Designing a nanobody against FbpA

The target is the Fur-regulated basic protein FbpA from Bacillaceae.

Target sequence: MDIFDEHAKVLKKLFDNKKAQKEIIEKMGNGINSELENQLQTLKKEYCVLSKLERTYDDRYEFN

Starting nanobody, numbered sequentially along the chain: QVKLEESGGGLVQAGGSLRLSCAASGRTFSRLNLGWFRQTPGKERELVAAIFWKNGFTHYADSVKGRFTISRDNAKSTVYLQMNSLKPEDTAVYYCAAHDSESGAAYWGPGTQVTVSS

Here is the predicted structure of the unmutated complex.
């Protein structure tokens, strides 16, 4: 799997994660729900890890 | 922050062509990684095409290679998806997506329906 395919897969995961976060926020609305809050925090932690990984690709492209 | 709005969806016959547009407003468009996704009911979203900000390289799903082309116009803050030789299997809601590598922010458009009739 080449570096461009890897980068695209990481981008897909970031986009899917953000959409999932939005869906959870909409389900909570103005209410408090500890299960949904836990799910949201798990997604945010994953997003942070993926974002750090995504940043590593820009330095790996030899034509730049 | 970035707001995205797709246009150009609709009904088209198999073998036909359609061009989707996604206008972006907000932060500097030229620094965004941009993508088009599609989704049919009951299936996972598929990354159809991406264009990377730093090097301009493109990525396509195997199912659309040779038929679809992603492009960007930084002056108009718009990303495009040219879809040729459309098949009924291309029927889906198509979403524009943008990612800012510097901030880590990601944005989705509301989506546009594309329906390909046989």
């Amino acid at each position: 799997m080449d570096i461009f395919d890897e980068h695209a897969k990481v981008l897909k995961k970031l986009f899917d994660n953000k959409k999932a976060q939005k869906e959870i926020i909409e389900k909570m609305g103005n209410g408090i729900n500890s299960e949904l809050e836990n799910q949201l925090q798990t997604l945010k932690k994953e997003y942070c890890v993926l974002s750090k990984l995504e940043r590593t690709y820009d330095d790996r492209y030899e034509f730049n | 922050q970035v707001k995205l709005e797709e246009s150009g969806g609709g009904l088209v016959q198999a073998g036909g062509s359609l061009r989707l547009s996604c206008a972006a407003s907000g932060r500097t468009f030229s620094r965004l990684n941009l993508g088009w996704f599609r989704q049919t009911p009951g299936k996972e979203r598929e990354l159809v095409a991406a264009i990377f900000w730093k090097n301009g390289f493109t990525h396509y799903a195997d199912s659309v290679k040779g038929r679809f082309t992603i492009s960007r116009d930084n002056a108009k803050s718009t990303v495009y998806l040219q879809m040729n030789s459309l098949k009924p299997e291309d029927t889906a809601v198509y979403y524009c997506a943008a990612h800012d590598s510097e901030s880590g922010a990601a944005y989705w458009g509301p989506g546009t329906q594309v329906t390909v009739s046989s």

All structures and outcomes here are computed by comparing predicted interfaces, and none is measured.

What does His59→Trp, in the nanobody's CDR2 loop, do to predicted affinity? It rises sharply. Histidine lies against the target's Asp5 and Ala8 and makes a hydrogen bond to Asp5. Tryptophan preserves all of this and also reaches the target's Phe4, while the binder's Glu102 gains a backbone hydrogen bond to Arg55. The larger ring probably helps by covering more nonpolar surface while still offering an NH to the aspartate. This design becomes the current lead.

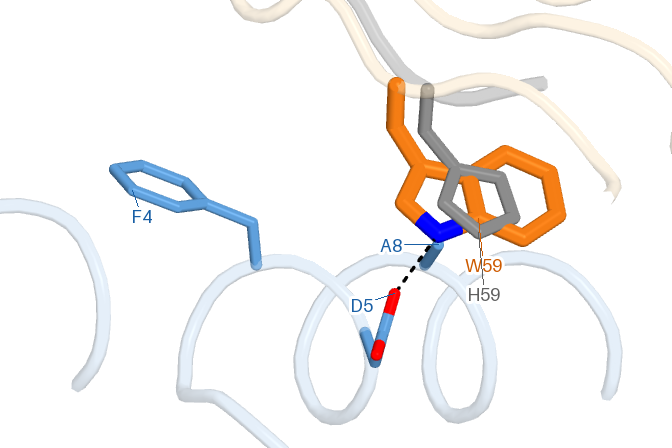
His59→Trp beside Phe4, Asp5 and Ala8, with the old side chain in gray, the new one in orange and target residues in blue. Here and below, any dashes link polar atoms that lie close in one sampled model; the text goes by what most predictions agree on, which may be fewer bonds.

How would Lys54→Asn + Ala106→Gly change engagement with the target? Modelled engagement is far weaker. In the current lead, Lys54 of CDR2 rests against the target's Asp58, and Ala106 of CDR3 against Phe15 and Lys18. The mutant cannot be placed on the target reliably, so there are no new contacts to interpret. Losing a charge near an aspartate or making a loop more flexible could each hurt, but this step cannot separate them.

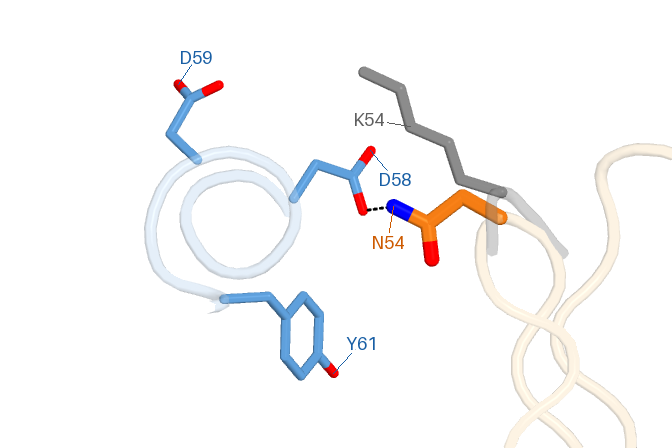
Lys54→Asn with the target's Asp58, Asp59 and Tyr61.

Should Trp53→Lys + Gly104→Met count as a gain-of-binding variant? Yes, it is predicted to gain binding. In CDR2, tryptophan's hydrogen bond to the target's Asp58 becomes a salt bridge from lysine. In CDR3, methionine retains glycine's backbone hydrogen bond to the target's Tyr47 and adds a side chain that touches Ser51. The binder's Lys54 and Phe57 also come into contact with Tyr61. The charge pairing and the added surface are both plausible contributors, and the two mutations go forward together in the current lead.

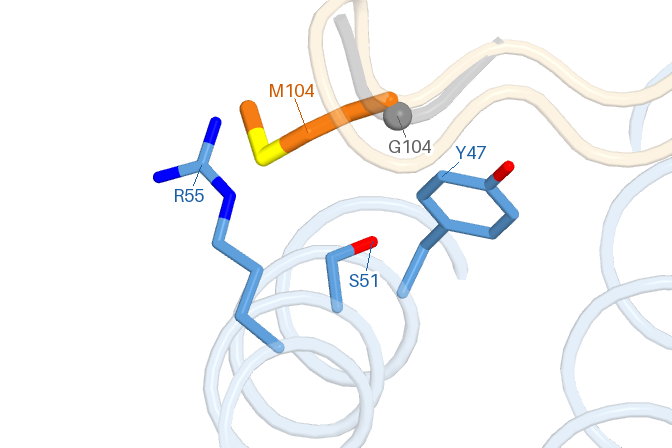
Gly104→Met with the target's Tyr47, Ser51 and Arg55.

Where does Phe52→Tyr + Ala97→Tyr take predicted affinity? It falls. Phe52 of CDR2 nestles among the target's Phe4, His7, Ala8 and Leu11, and tyrosine there adds hydrogen bonds to the backbone of Phe4 and Ala8. Tyr97 in CDR3 touches the target's Phe15, as alanine did. Nearby, the binder's Trp108 gains Lys18, but Asn33 loses Leu11, Leu47 loses Lys12 and His99 loses Phe15. The added bulk may disturb more packing than the new bonds repay.

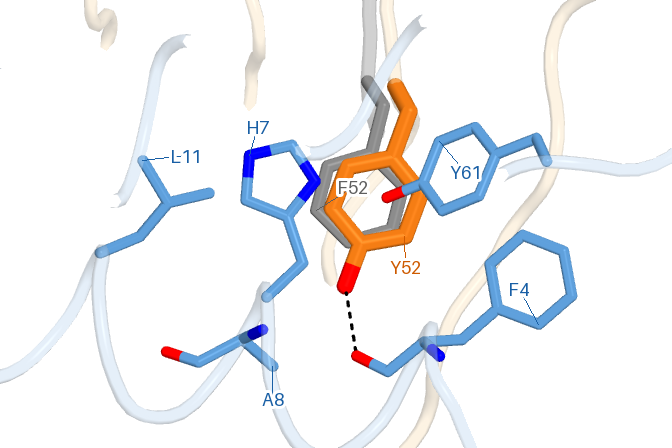
Phe52→Tyr with the target's Phe4, His7, Ala8, Leu11 and Tyr61.

What happens to engagement with Phe57→Pro + Trp59→His? It is predicted to weaken greatly. Phe57 in CDR2 spans the target's Phe4 and Tyr61, whereas proline reaches only Phe4. Histidine at 59 holds on to Asp5 and Ala8 but gives up Phe4. The binder's Lys54 also leaves Asp58 and Tyr61, and its Arg45 loses a salt bridge to Asp16. Shrinking both aromatic side chains probably strips too much cover from this patch, and proline may also strain the backbone.

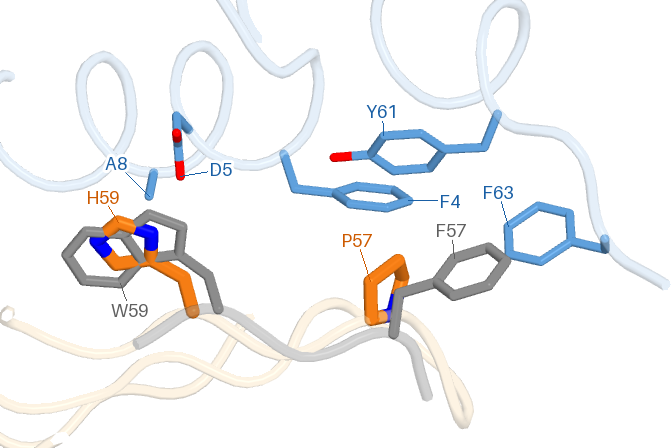
Phe57→Pro + Trp59→His with the target's Phe4, Asp5, Ala8, Tyr61 and Phe63.

Does His99→Asp, in CDR3, gain binding? No, predicted binding is about neutral. Histidine touches the target's Leu11, Leu14, Phe15 and Glu54. Aspartate keeps Leu11 and Phe15 but puts a negative charge near Glu54, which would normally be unfavorable. The binder's Lys53 now forms a salt bridge with that glutamate and its Ser101 leans on Arg55, which may compensate. The backbone bond to the target's Tyr47 shifts from Met104 to Ala106. The current lead keeps histidine.

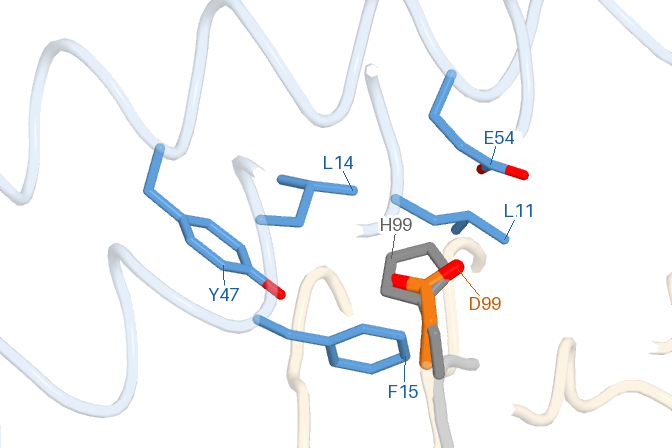
His99→Asp with the target's Leu11, Leu14, Phe15, Tyr47 and Glu54.

How does predicted affinity respond to Trp59→Tyr? It drops. Tyrosine still lies against the target's Asp5 and Ala8, but lacks both the hydrogen bond to Asp5 and the contact with Phe4. An aromatic ring alone is apparently not enough here, and tryptophan's breadth and the placement of its NH both seem useful.

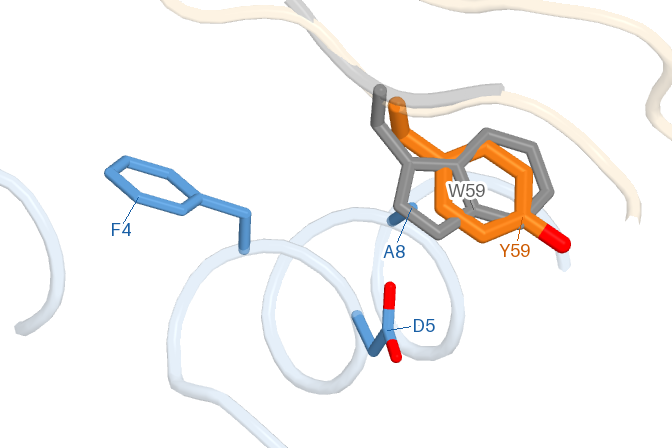
Trp59→Tyr with the target's Phe4, Asp5 and Ala8.

How would His99→Tyr affect engagement? It strengthens engagement in the model. Tyrosine touches the same target residues as histidine: Leu11, Leu14, Phe15 and Glu54. The binder's Ala106 gains a backbone hydrogen bond to Tyr47. The larger ring may fill this mostly nonpolar site better and settle the CDR3 loop, though the contacts do not establish that. Tyr99 joins the current lead.

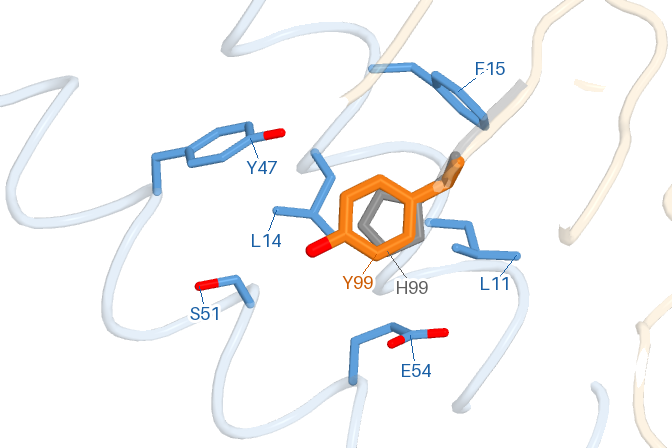
His99→Tyr with the target's Leu11, Leu14, Phe15, Tyr47, Ser51 and Glu54.

Is Ala106→Tyr a gain-of-binding mutation? No, computed binding stays about level. Alanine touches the target's Phe15 and Lys18 and bonds to Tyr47 through its backbone. Tyrosine gives up Lys18 and Tyr47, lies against Leu11, Leu14 and Phe15, and makes a hydrogen bond to the Leu11 backbone. The binder's Arg45 and Trp108 gain contacts, while Phe52, Tyr99 and Met104 lose some. Since Tyr99 is displaced from Phe15, the new ring seems largely to take over surface that was already covered. Alanine stays.

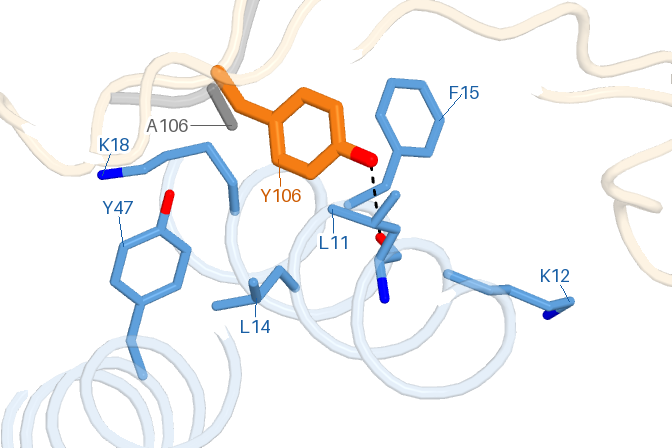
Ala106→Tyr with the target's Leu11, Leu14, Phe15, Lys18 and Tyr47.

What is the effect of Phe52→Met + Lys53→Ala on predicted affinity? It declines. Methionine keeps the target's His7, Ala8 and Leu11 but misses Phe4. Alanine cannot replace lysine's salt bridge to Asp58 and makes no lasting contact. The target's Tyr61 also swaps partners, from the binder's Lys54 to Asn55. Each mutation removes an interaction, so either could account for the decline.

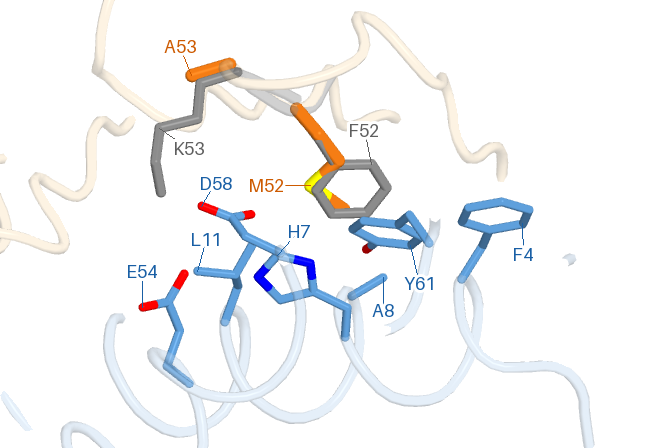
Phe52→Met + Lys53→Ala with the target's Phe4, His7, Ala8, Leu11, Asp58 and Tyr61.

How does engagement change with Ala106→Trp? The prediction is that it weakens. Like tyrosine, tryptophan lies against the target's Leu11, Leu14 and Phe15 and forfeits Lys18 and the bond to Tyr47, but it makes no hydrogen bond in return. The binder's Asn33 loses Leu11. Its Arg45 moves onto Phe15, escaping the like charge of Lys19 but breaking the salt bridge with Asp16. This site appears to tolerate tyrosine, while the larger ring may be too disruptive.

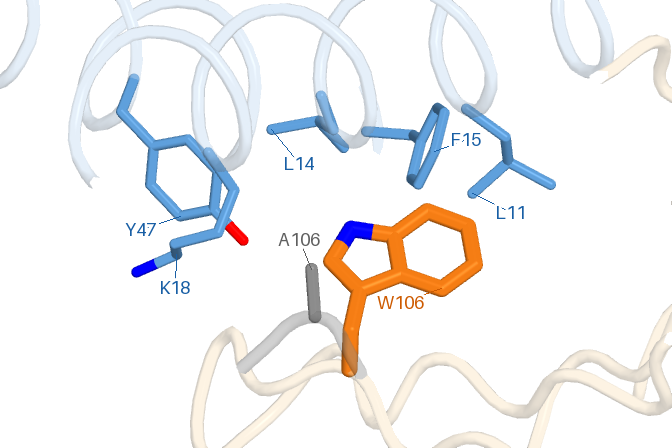
Ala106→Trp with the target's Leu11, Leu14, Phe15, Lys18 and Tyr47.

Would Lys54→Leu + Ala98→Trp gain binding? No, it is predicted to lose a great deal. Leucine stays against the target's Asp58, without a complementary charge, and loses Tyr61. Position 98 in CDR3 only grazes Phe15, whether it holds alanine or tryptophan. The binder's Lys53 gains a salt bridge to Glu54, but Met104 loses Arg55 and Ala106 loses its bond to Tyr47. Tryptophan may distort CDR3 while adding no useful surface, though its share of the loss cannot be separated from leucine's.

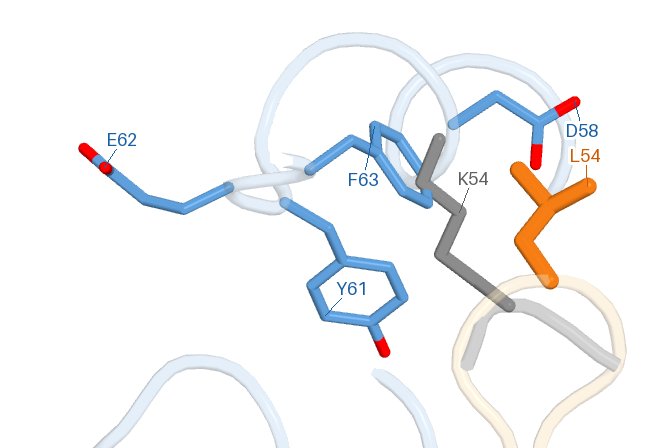
Lys54→Leu with the target's Asp58, Tyr61, Glu62 and Phe63.

Does predicted affinity move with Lys53→His? It holds about steady. The salt bridge to the target's Asp58 becomes a hydrogen bond, with the histidine ring resting against the aspartate, and the binder's Phe52 slips off Ala8. A full positive charge therefore seems optional if the side chain can still bond to Asp58. Lysine remains in the current lead.

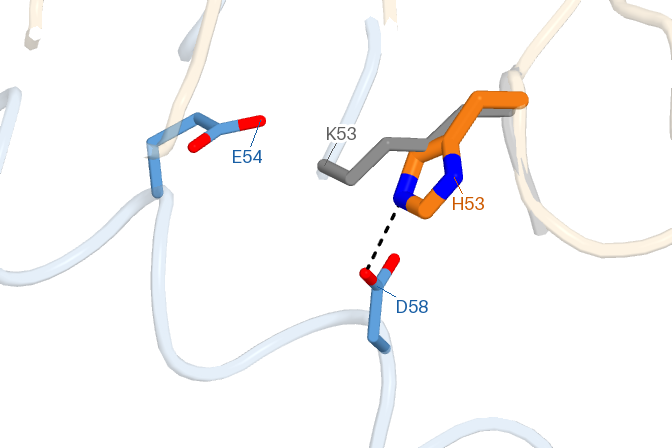
Lys53→His with the target's Glu54 and Asp58.

What would Asn33→Leu, in CDR1, do to engagement? Modelled engagement weakens dramatically. Asparagine touches the target's Leu11 and donates a hydrogen bond to Glu54. Leucine, similar in size, keeps Leu11 but cannot make the bond, and the binder's Lys54 comes away from Asp58 and Tyr61. A likely cost is that the glutamate now faces a nonpolar group where it had a polar partner.

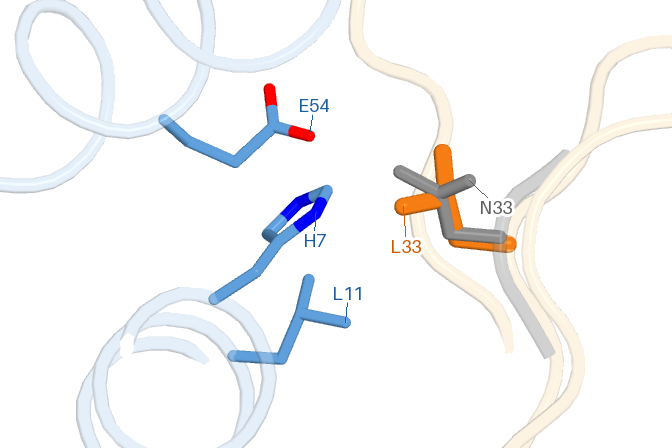
Asn33→Leu with the target's His7, Leu11 and Glu54.

Should Tyr99→Phe be considered a gain of binding? No, the model has it losing binding. Phenylalanine keeps the target's Leu11, Leu14, Phe15 and Glu54 and even adds Ser51, while the binder's Phe52 loses Ala8. These contacts do little to explain the result. The hydroxyl is the only chemical difference and may suit the polar edge of the site, but no hydrogen bond from it is evident.

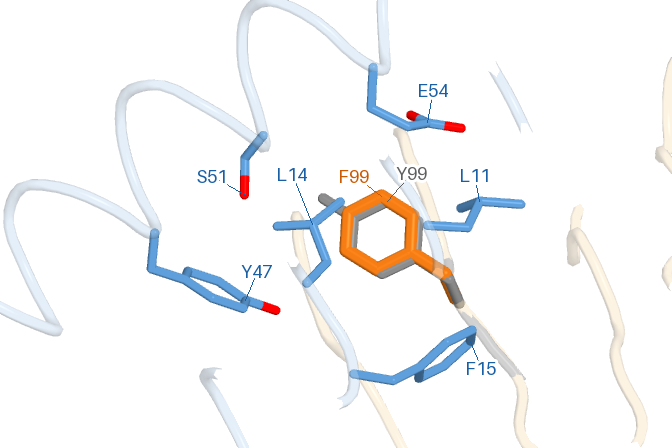
Tyr99→Phe with the target's Leu11, Leu14, Phe15, Tyr47, Ser51 and Glu54.

How does predicted affinity fare with Phe52→Leu + Ala105→Ser? It falls steeply. Leucine touches the target's His7 and Tyr61 but abandons Phe4, Ala8 and Leu11. Position 105 in CDR3 merely brushes Tyr47 before and after. The lost nonpolar packing at 52 is the more visible explanation, although serine is never tested alone.

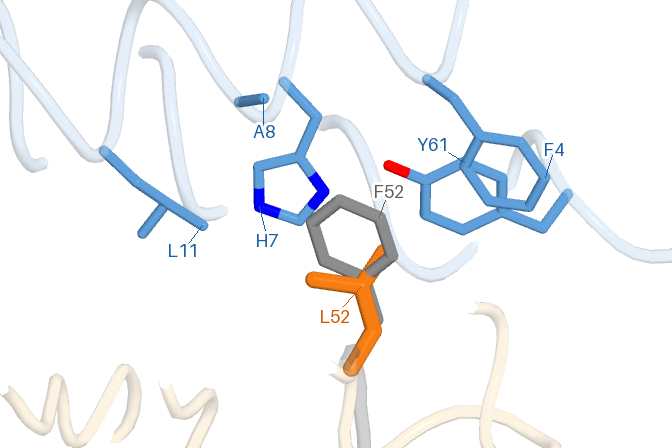
Phe52→Leu with the target's Phe4, His7, Ala8, Leu11 and Tyr61.

How would Asn33→Ser alter engagement? It is expected to weaken it. Serine makes no hydrogen bond to the target's Glu54 and hardly reaches Leu11, and the binder's Lys54 loses Tyr61. Taken with the leucine result, this suggests that position 33 needs both polarity and enough length, which asparagine supplies.

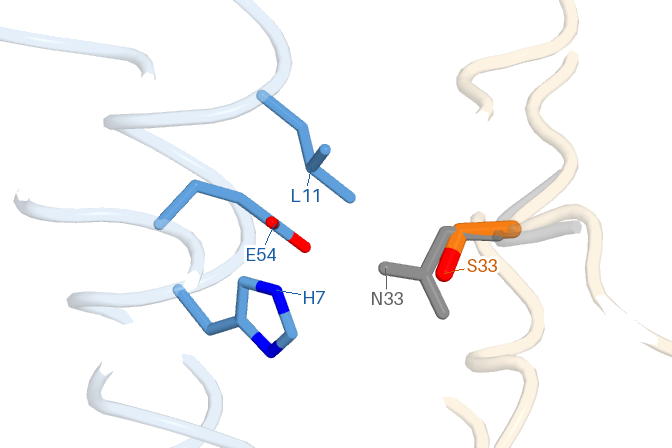
Asn33→Ser with the target's His7, Leu11 and Glu54.

Does Phe52→Trp make a gain-of-binding variant? No, predicted binding is far lower. Tryptophan forms hydrogen bonds to the target's His7 and Tyr61 and still touches Ala8, but loses Phe4 and Leu11. The binder's Asn33 also loses Leu11, and Ala106 its bond to Tyr47. The larger ring apparently cannot sit where phenylalanine does, and the new polar contacts do not seem to make up for that.

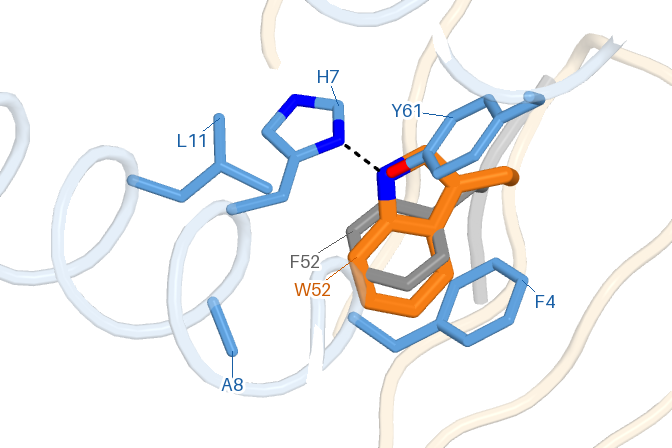
Phe52→Trp with the target's Phe4, His7, Ala8, Leu11 and Tyr61.

What change in predicted affinity comes from Trp59→His + Met104→Gly? It drops a long way. Histidine keeps the target's Asp5 and Ala8 but loses Phe4. Glycine retains the backbone bond to Tyr47 but gives up methionine's contacts with Ser51 and Arg55, and the binder's Ala106 loses its own bond to Tyr47. The first step showed a large effect at position 59 alone, so this one cannot tell us how much methionine contributes.

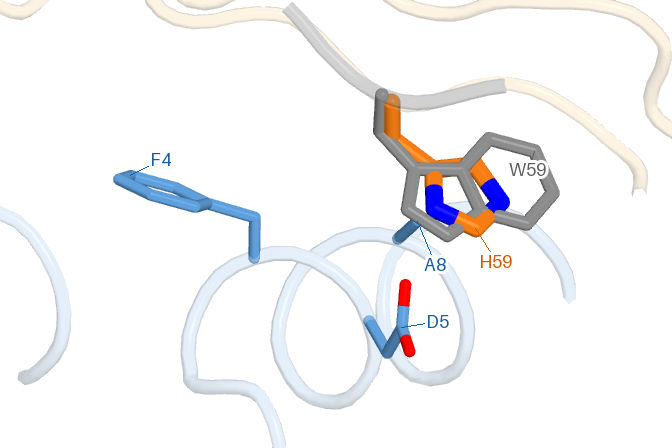
Trp59→His with the target's Phe4, Asp5 and Ala8.

The best design overall carries Trp53→Lys + His59→Trp + His99→Tyr + Gly104→Met. It is predicted to bind far better than the starting nanobody, with a confidently modelled interface.

Final sequence: QVKLEESGGGLVQAGGSLRLSCAASGRTFSRLNLGWFRQTPGKERELVAAIFKKNGFTWYADSVKGRFTISRDNAKSTVYLQMNSLKPEDTAVYYCAAYDSESMAAYWGPGTQVTVSS

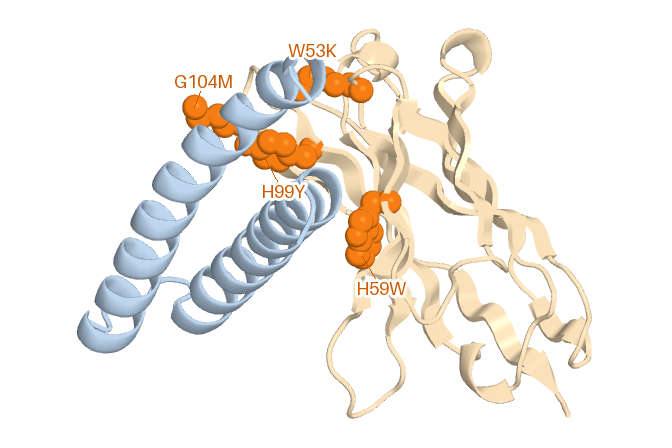
The whole final complex, with the target in pale blue, the binder in pale orange and side chains that differ from the start as orange spheres.

The predictions favor a binder that covers the target's helical face from Phe4 to Phe15 with closely fitted aromatic rings. Tryptophan at binder position 59 reaches Phe4 while bonding to Asp5, phenylalanine at 52 fits among Phe4, His7, Ala8 and Leu11, and Phe57 spans Phe4 and Tyr61. Tyrosine does best at 99, against Leu11, Leu14 and Phe15. The framework's Phe37 and Trp108 also cover Phe15, while Arg45 pairs with Asp16.

The target's acidic residues favor polar partners: Asn33 and Ser101 for Glu54, and lysine or histidine at 53 for Asp58. Lys54 beside Asp58 and Tyr61, and Met104 beside Ser51 and Arg55, look worth keeping, though each is changed only in combination. The CDR3 backbone adds bonds to Tyr47 and Arg55, and alanine is enough at 106.

The models argue against shrinking the ring at 59, replacing Phe52, dropping the hydroxyl of Tyr99, losing the bond from Asn33 to Glu54, or putting tryptophan at 106. Extra bulk and new hydrogen bonds seem to offer little when they displace packing that is already in place.